# Fitting a nanobody to a DUF1653 domain

The target was a DUF1653 domain-containing protein from Betaproteobacteria, possibly a single domain of it. Its binding site combined a helix with neighbouring strands and loops.

Target sequence: MLTAPARRFRHYKGGLYELVCEATLEADLSTMIVYRAADGSVWCRPAAVFFELIEVDGVKVQRFTPLD

Starting nanobody (VHH) sequence: EVQLVESGGGLVQPGGSLRLSCAASGFTFNQYFISWVRQAPGKGLEWIGRIIGAALIRYNPSLKSLVTISRDNSKNTLYLQMNSLRAEDTATYYCARAPLTAPAGAYYNLKGMDYWGQGTTVTVSS

Predicted starting complex, target first:
């Protein structure tokens, strides 16, 4: 099954992250985004949080902005 | 004022190709599962595939070889490219959204869809 597993994102604080994959959390069936930080560490958070708009200085911005 | 508007349907000969569009407005596209779904005359709804954000795409395995989902990064527009069309691909094609908080299996079962477009009709006929 061909997918496009790697995408790059910029966090609103400036850091660069690479999308690793999506996963299902068995405990509650939530959709999780798995991503890699610049130091190589791998992280996981719900898709709803990964893709949300957040407020920075009164302005709504994407938490992670796609670079591709 | 959430809107999903499908377009690009029409009459096409067997073996032909067609690209459908789903224009979204009134919401942040990247905050939802956006799916393509079709319904052949007299049949039930069939999930085709979906996208999360800019890049995470999944397909119905039985249709994966026939379709390609893509999006225009500068627009809130999703596309469905269909190739080598056959009469059995005659259907009304819908786009639909579900919140990213919906359980992962909900969109496969067409549950959790909180908005549906009006559909665009594709007829594959000689």
């Amino acid at each position: 099954m061909l997918t496009a597993p790697a995408r790059r994102f910029r966090h609103y604080k400036g850091g660069l992250y690479e999308l690793v994959c999506e996963a299902t959390l068995e405990a509650d069936l939530s959709t999780m985004i798995v991503y890699r930080a610049a130091d190589g560490s791998v992280w996981c958070r719900p898709a709803a949080v990964f893709f949300e708009l957040i407020e920075v200085d009164g302005v709504k911005v994407q938490r992670f902005t796609p670079l591709d | 004022e959430v809107q999903l508007v499908e377009s690009g349907g029409g009459l096409v000969q067997p073996g032909g190709s067609l690209r459908l569009s789903c224009a979204a407005s009134g919401f942040t596209f990247n905050q939802y599962f956006i799916s393509w779904v079709r319904q052949a005359p007299g049949k039930g709804l069939e999930w085709i595939g979906r996208i999360i954000g800019a890049a995470l795409i999944r397909y119905n395995p039985s249709l994966k070889s026939l379709v390609t989902i893509s999006r225009d990064n500068s627009k809130n527009t999703l596309y469905l490219q269909m190739n080598s069309l056959r009469a059995e691909d005659t259907a009304t094609y819908y786009c639909a959204r579900a919140p990213l908080t919906a359980p992962a299996g909900a969109y496969y079962n067409l549950k959790g869809m909180d908005y549906w477009g009006q559909g665009t009709t594709v007829t594959v006929s000689s």

Residues are numbered sequentially along each chain, not by an antibody scheme. At the start, the binder's CDR3 loop placed L100 against target helix residues A47, A48 and F51, while its A104 touched target T24 and made a backbone-to-backbone hydrogen bond with target L29. In CDR2, I52 met target F51, L56 lay against target L19 and E22, and R50 and R58 formed salt bridges with E22. In CDR1, F33 rested on target T31.

All structures and effects on binding here were computed rather than measured, and may be mistaken. Each trial made substitutions in the parent, the best binder design so far.

## The target helix and the E22 strand

Trial 1 combined L100Y and Y107R, and ranked lower than the parent. The leucine had fitted against the target helix, whereas binder Y107 only grazed target E22. The variant had no reliable pose, so crowding by the bulkier tyrosine was only a possible explanation.

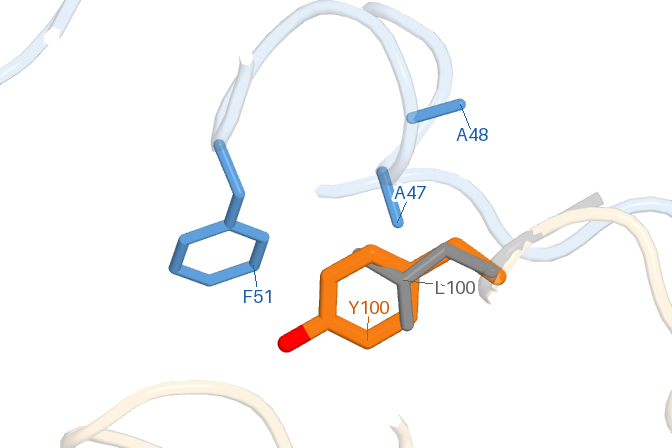
L100Y beside target A47, A48 and F51, with the old side chain gray, the new one orange and target residues blue. The close-ups each come from a single predicted structure, whose polar contacts are dashed; the text follows the consensus of the predictions, so the two can differ.

In trial 2, A54G and R58K left the ranking about the same, and the parent was kept. Binder position 54 made no steady contact either way. The lysine lost the salt bridge to target E22, while binder L56 gained contact with target F51, perhaps in compensation.

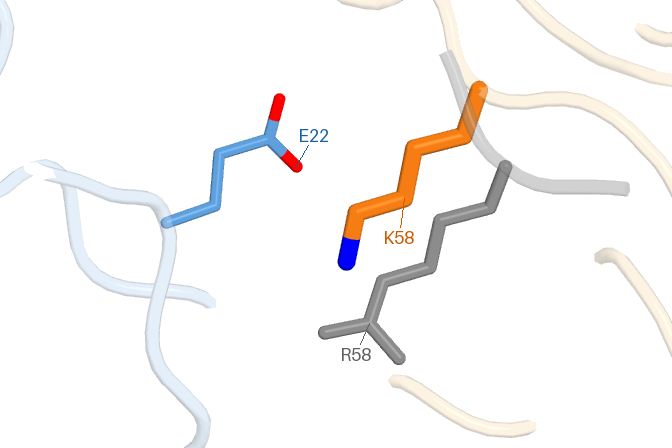
R58K beside target E22.

G53N, R58N and Y107D, in trial 3, were computed to be unfavorable. Binder G53 had just brushed target F51. No dependable complex emerged, but neutral asparagine could not keep R58's salt bridge, and the aspartate may have been repelled by target E22.

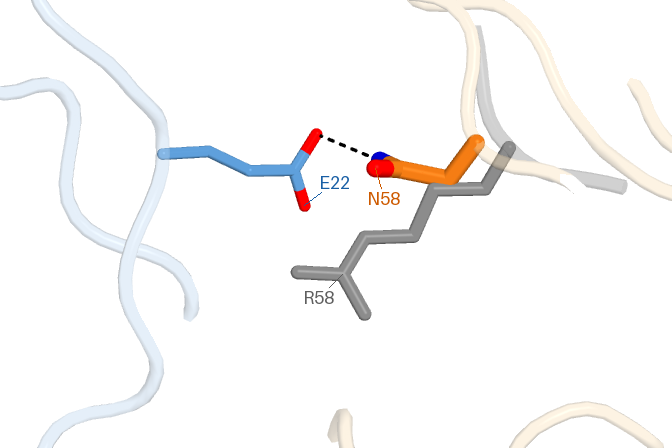
R58N near target E22.

Trial 4 brought F33I, I52L and A55V, and the modelled interaction got stronger. Where alanine had made no steady contact, V55 nestled against target R7, F9, F51 and P66, with a backbone hydrogen bond to R7. L52 kept the contact with target F51, while I33 let go of target T31. The pose shifted, and binder L56 exchanged target L19 for F51. Valine covering a largely nonpolar patch plausibly helped, although no substitution was tested alone. This design became the parent.

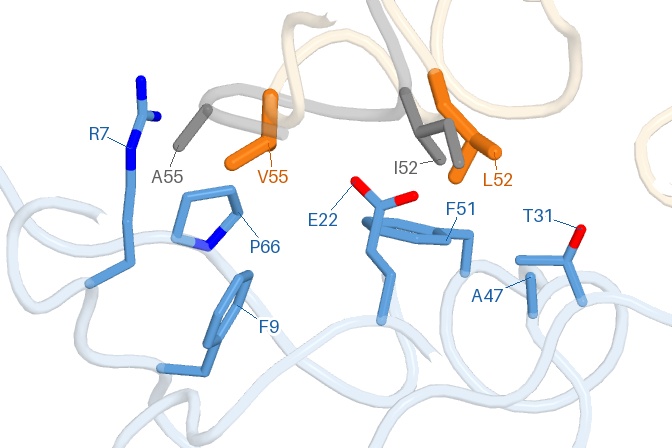
A55V and I52L among target R7, F9, E22, T31, A47, F51 and P66.

## Around target F51

For N30Q, L56E and L100G in trial 5, the predicted effect was strongly negative. Binder N30 had only skimmed the target, but both leucines had leaned on target F51. The variant could not be placed with confidence. Glycine removed a nonpolar side chain, and glutamate probably brought a like charge close to target E22.

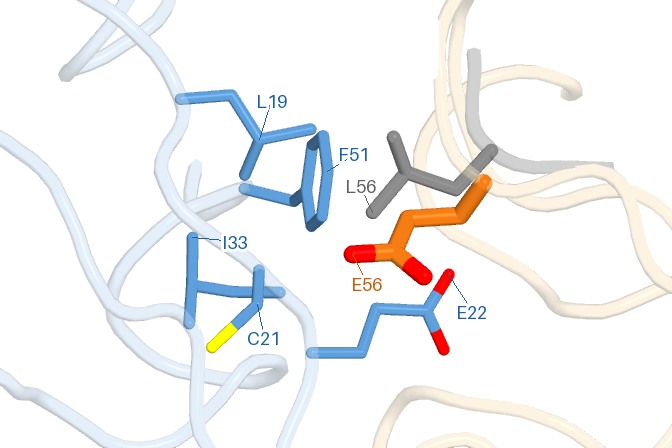
L56E laid onto the parent's pose, with target L19, C21, E22, I33 and F51.

Trial 6, with I34M, L52I and R58K, ranked lower. Binder position 34 stayed out of contact, I52 still touched target F51, and K58 kept the salt bridge. Elsewhere, binder V55 lost target F9, F51 and P66 and met P5 instead, while binder L56 regained target L19. Even conservative substitutions could apparently unseat a neighbour.

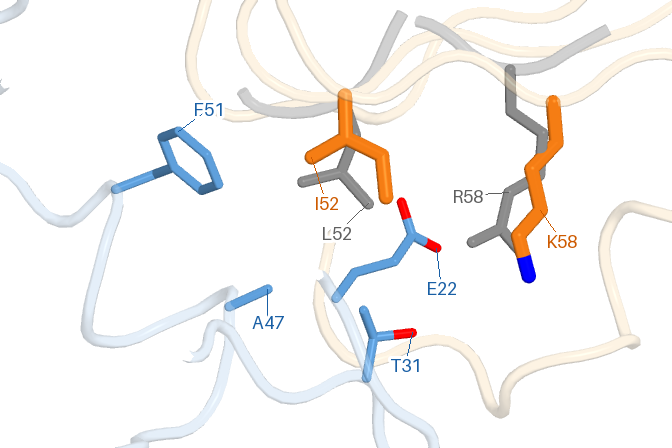
L52I and R58K with target E22, T31, A47 and F51.

With V55Y and L100Q in trial 7, the modelled interaction became much weaker. Both original side chains had covered nonpolar surface around target F51. Tyrosine may have been too large and glutamine too polar, but there was no trustworthy pose to check.

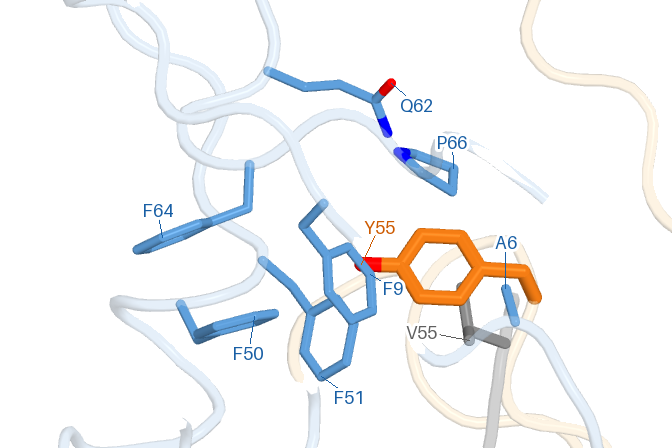
V55Y among target A6, F9, F50, F51, Q62, F64 and P66.

Trial 8 introduced N30D, Q31V and L52W, which were computed to be highly unfavorable. In the parent, Q31 had rested on target L53 and L52 on target F51. The new arrangement was uncertain; tryptophan might not have fitted the space that held leucine.

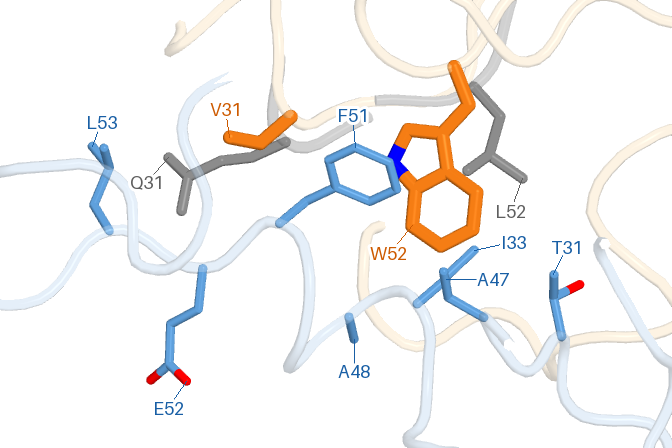
L52W and Q31V overlaid on the parent's pose, near target residues including A47, F51 and L53.

Q31F, L52I and P103N ranked far lower in trial 9. They again altered the residues facing target L53 and F51, and removed a proline that lightly touched target L29. Losing its ring may have loosened CDR3, though the variant's contacts could not be established.

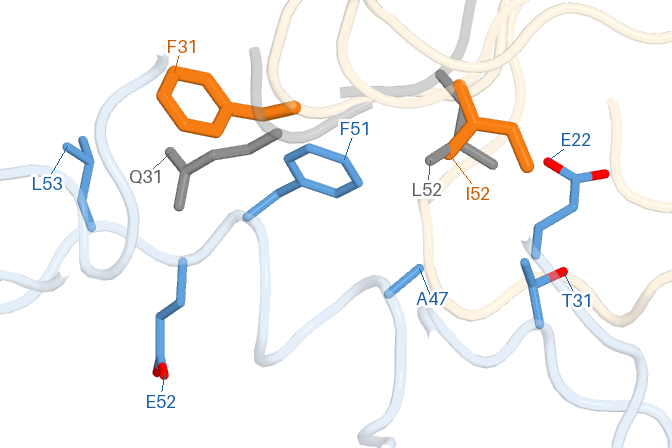
L52I and Q31F with target E22, T31, A47, F51, E52 and L53.

Trial 10 paired G53M with T101K, and the predicted effect was sharply negative. The old residues had made only glancing contact with target F51 and A48, respectively, and the variant had no convincing pose. Long side chains may have lacked room, or CDR2 may have needed glycine's backbone freedom.

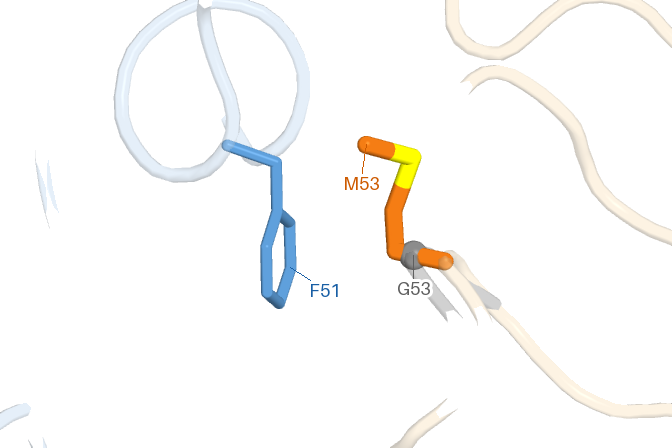
G53M next to target F51.

In trial 11, G53V, L100P and K111E greatly weakened the modelled interaction. V53 reached target F51 and P66, but P100 lost target A47 and A48; binder position 111 remained uninvolved. In the shifted pose, binder R58 gained a hydrogen bond to target T24, V55 lost target F9 and F51, and A104 lost its bond to target L29. The new contacts seemingly failed to repay those losses.

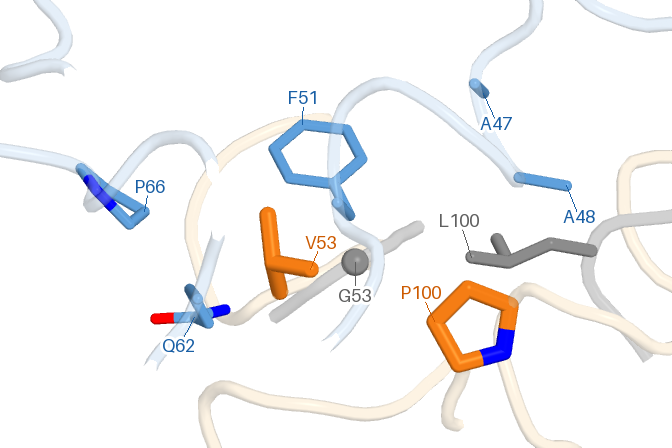
L100P and G53V with target A47, A48, F51, Q62 and P66.

Trial 12 tested L100F and A104K and ranked lower. Phenylalanine touched the same target helix residues as leucine. K104 lay against target L29 but lacked alanine's backbone hydrogen bond, a possible cost that could not be separated from the effect of the larger ring.

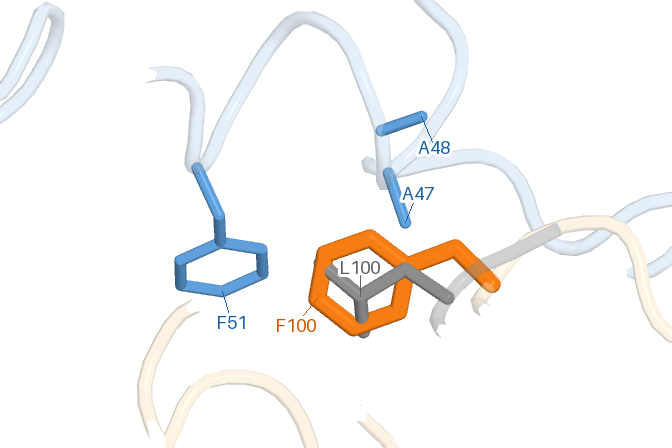
L100F against target A47, A48 and F51.

## CDR1, CDR3 and the rim of the site

T28S and A54G, in trial 13, were computed to be favorable. Serine gave up a faint contact with target L53, and binder position 54 still had no steady partner. However, binder Q31 gained a hydrogen bond to the backbone of target F51, suggesting an indirect effect through loop shape. Both substitutions were carried forward into the new parent.

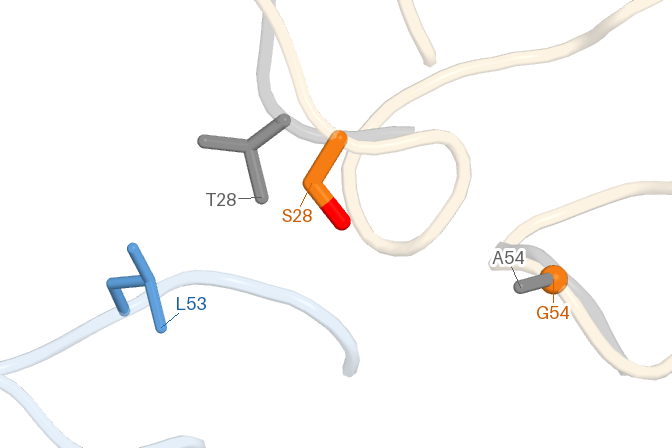
T28S and A54G with target L53.

Trial 14 made L52I and T101S, and ranked far below this parent. I52 still met target F51 and S101 still grazed target A48, while binder A104 lost contact with target T24. These small changes did not explain so large a drop.

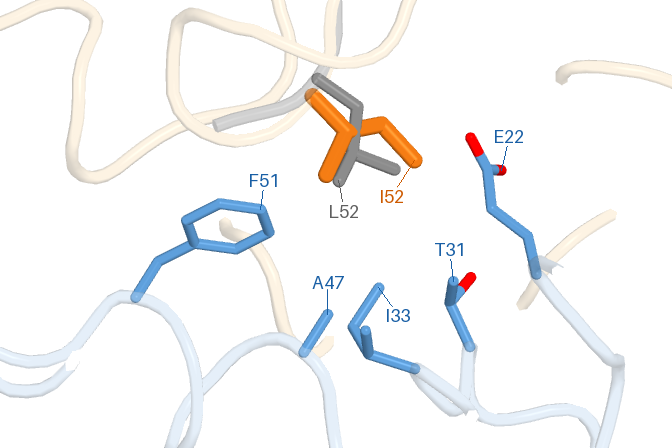
L52I among target E22, T31, I33, A47 and F51.

The predicted effect of Y108E and M113F in trial 15 was roughly neutral, so the parent stayed. Neither position steadily touched the target before or after. Binder P103 settled against target L29, while binder A104 lost both its contact with target T24 and its backbone hydrogen bond.

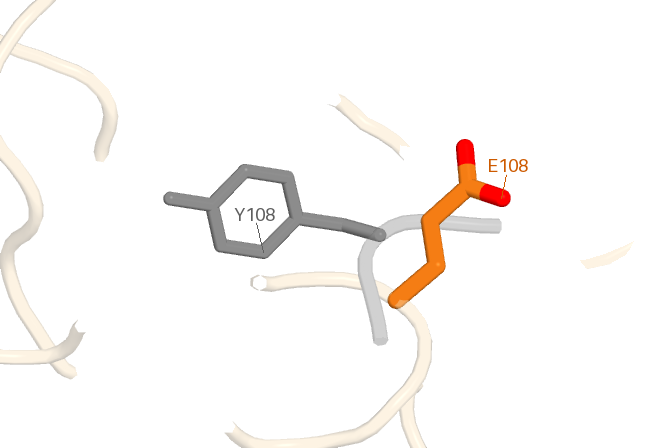
Y108E, with no target residue near enough to be drawn.

Under Q31D and A104I in trial 16, the modelled interaction grew far weaker. The shorter, charged aspartate lost glutamine's hydrogen bond to target F51 and scarcely reached target L53. I104 retained alanine's contacts, which made D31 the likelier cause, though unproven. A regained backbone hydrogen bond from binder V55 to target R7, and contact between binder P103 and target L29, did not compensate.

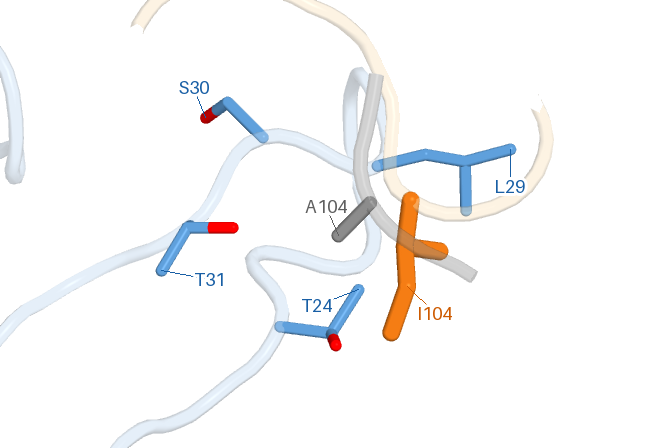
A104I beside target T24, L29, S30 and T31.

Trial 17 combined F29M, R58K and M113F, and the predicted effect was positive. Binder positions 29 and 113 made no steady target contact in either form, and K58 preserved the salt bridge with target E22. Binder N30 gained a hydrogen bond to target Q62, perhaps because the adjacent methionine adjusted CDR1. All three substitutions were kept.

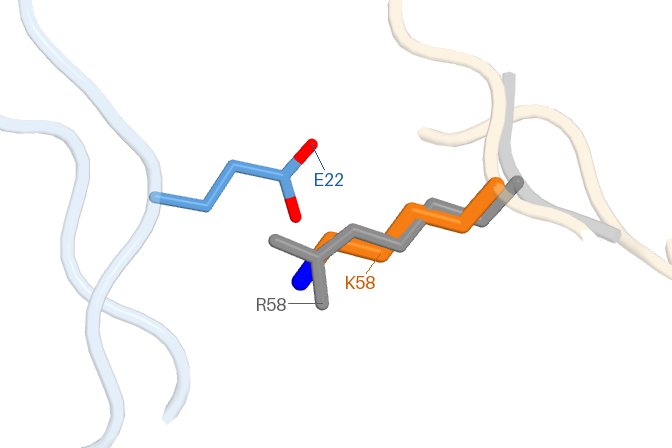
R58K with target E22.

## The interface as a whole

The design from trial 17 was the best overall and ranked far higher than the start. It carried T28S, F29M, F33I, I52L, A54G, A55V, R58K and M113F.

Final sequence: EVQLVESGGGLVQPGGSLRLSCAASGFSMNQYIISWVRQAPGKGLEWIGRILGGVLIKYNPSLKSLVTISRDNSKNTLYLQMNSLRAEDTATYYCARAPLTAPAGAYYNLKGFDYWGQGTTVTVSS

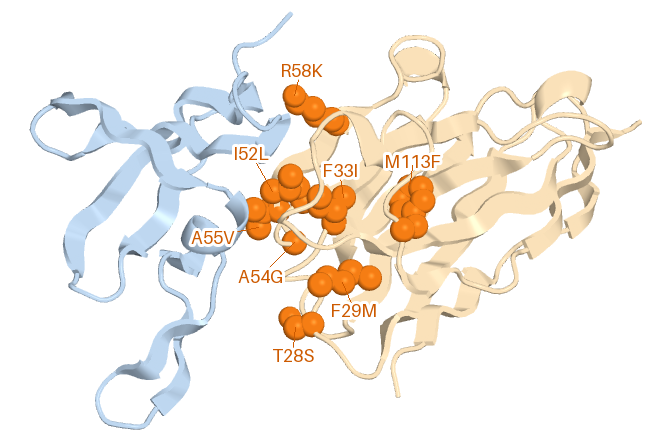
The final complex, with the target pale blue, the binder pale orange and side chains that differ from the start as orange spheres.

The predictions favored surrounding target F51 with moderately sized aliphatic side chains: leucine at binder positions 52, 56 and 100, and valine at 55, which also reached target R7, F9 and P66. Target E22 was best matched by positive charges at binder 50 and 58, with arginine or lysine serving at 58. Hydrogen bonds completed the modelled interface, joining binder N30 to target Q62, binder Q31 to the target F51 backbone, and the backbone of binder A104 to that of target L29.

The predictions disfavored every design that replaced binder Q31, G53, L100 or A104, returned L52 to isoleucine, put a large aromatic at 52 or 55, or added an acid near target E22. Because substitutions always came in groups, these were patterns rather than isolated effects. Overall, the rankings favored a snug nonpolar centre with polar partners around it, tuned by nearby loop residues that need not touch the target themselves.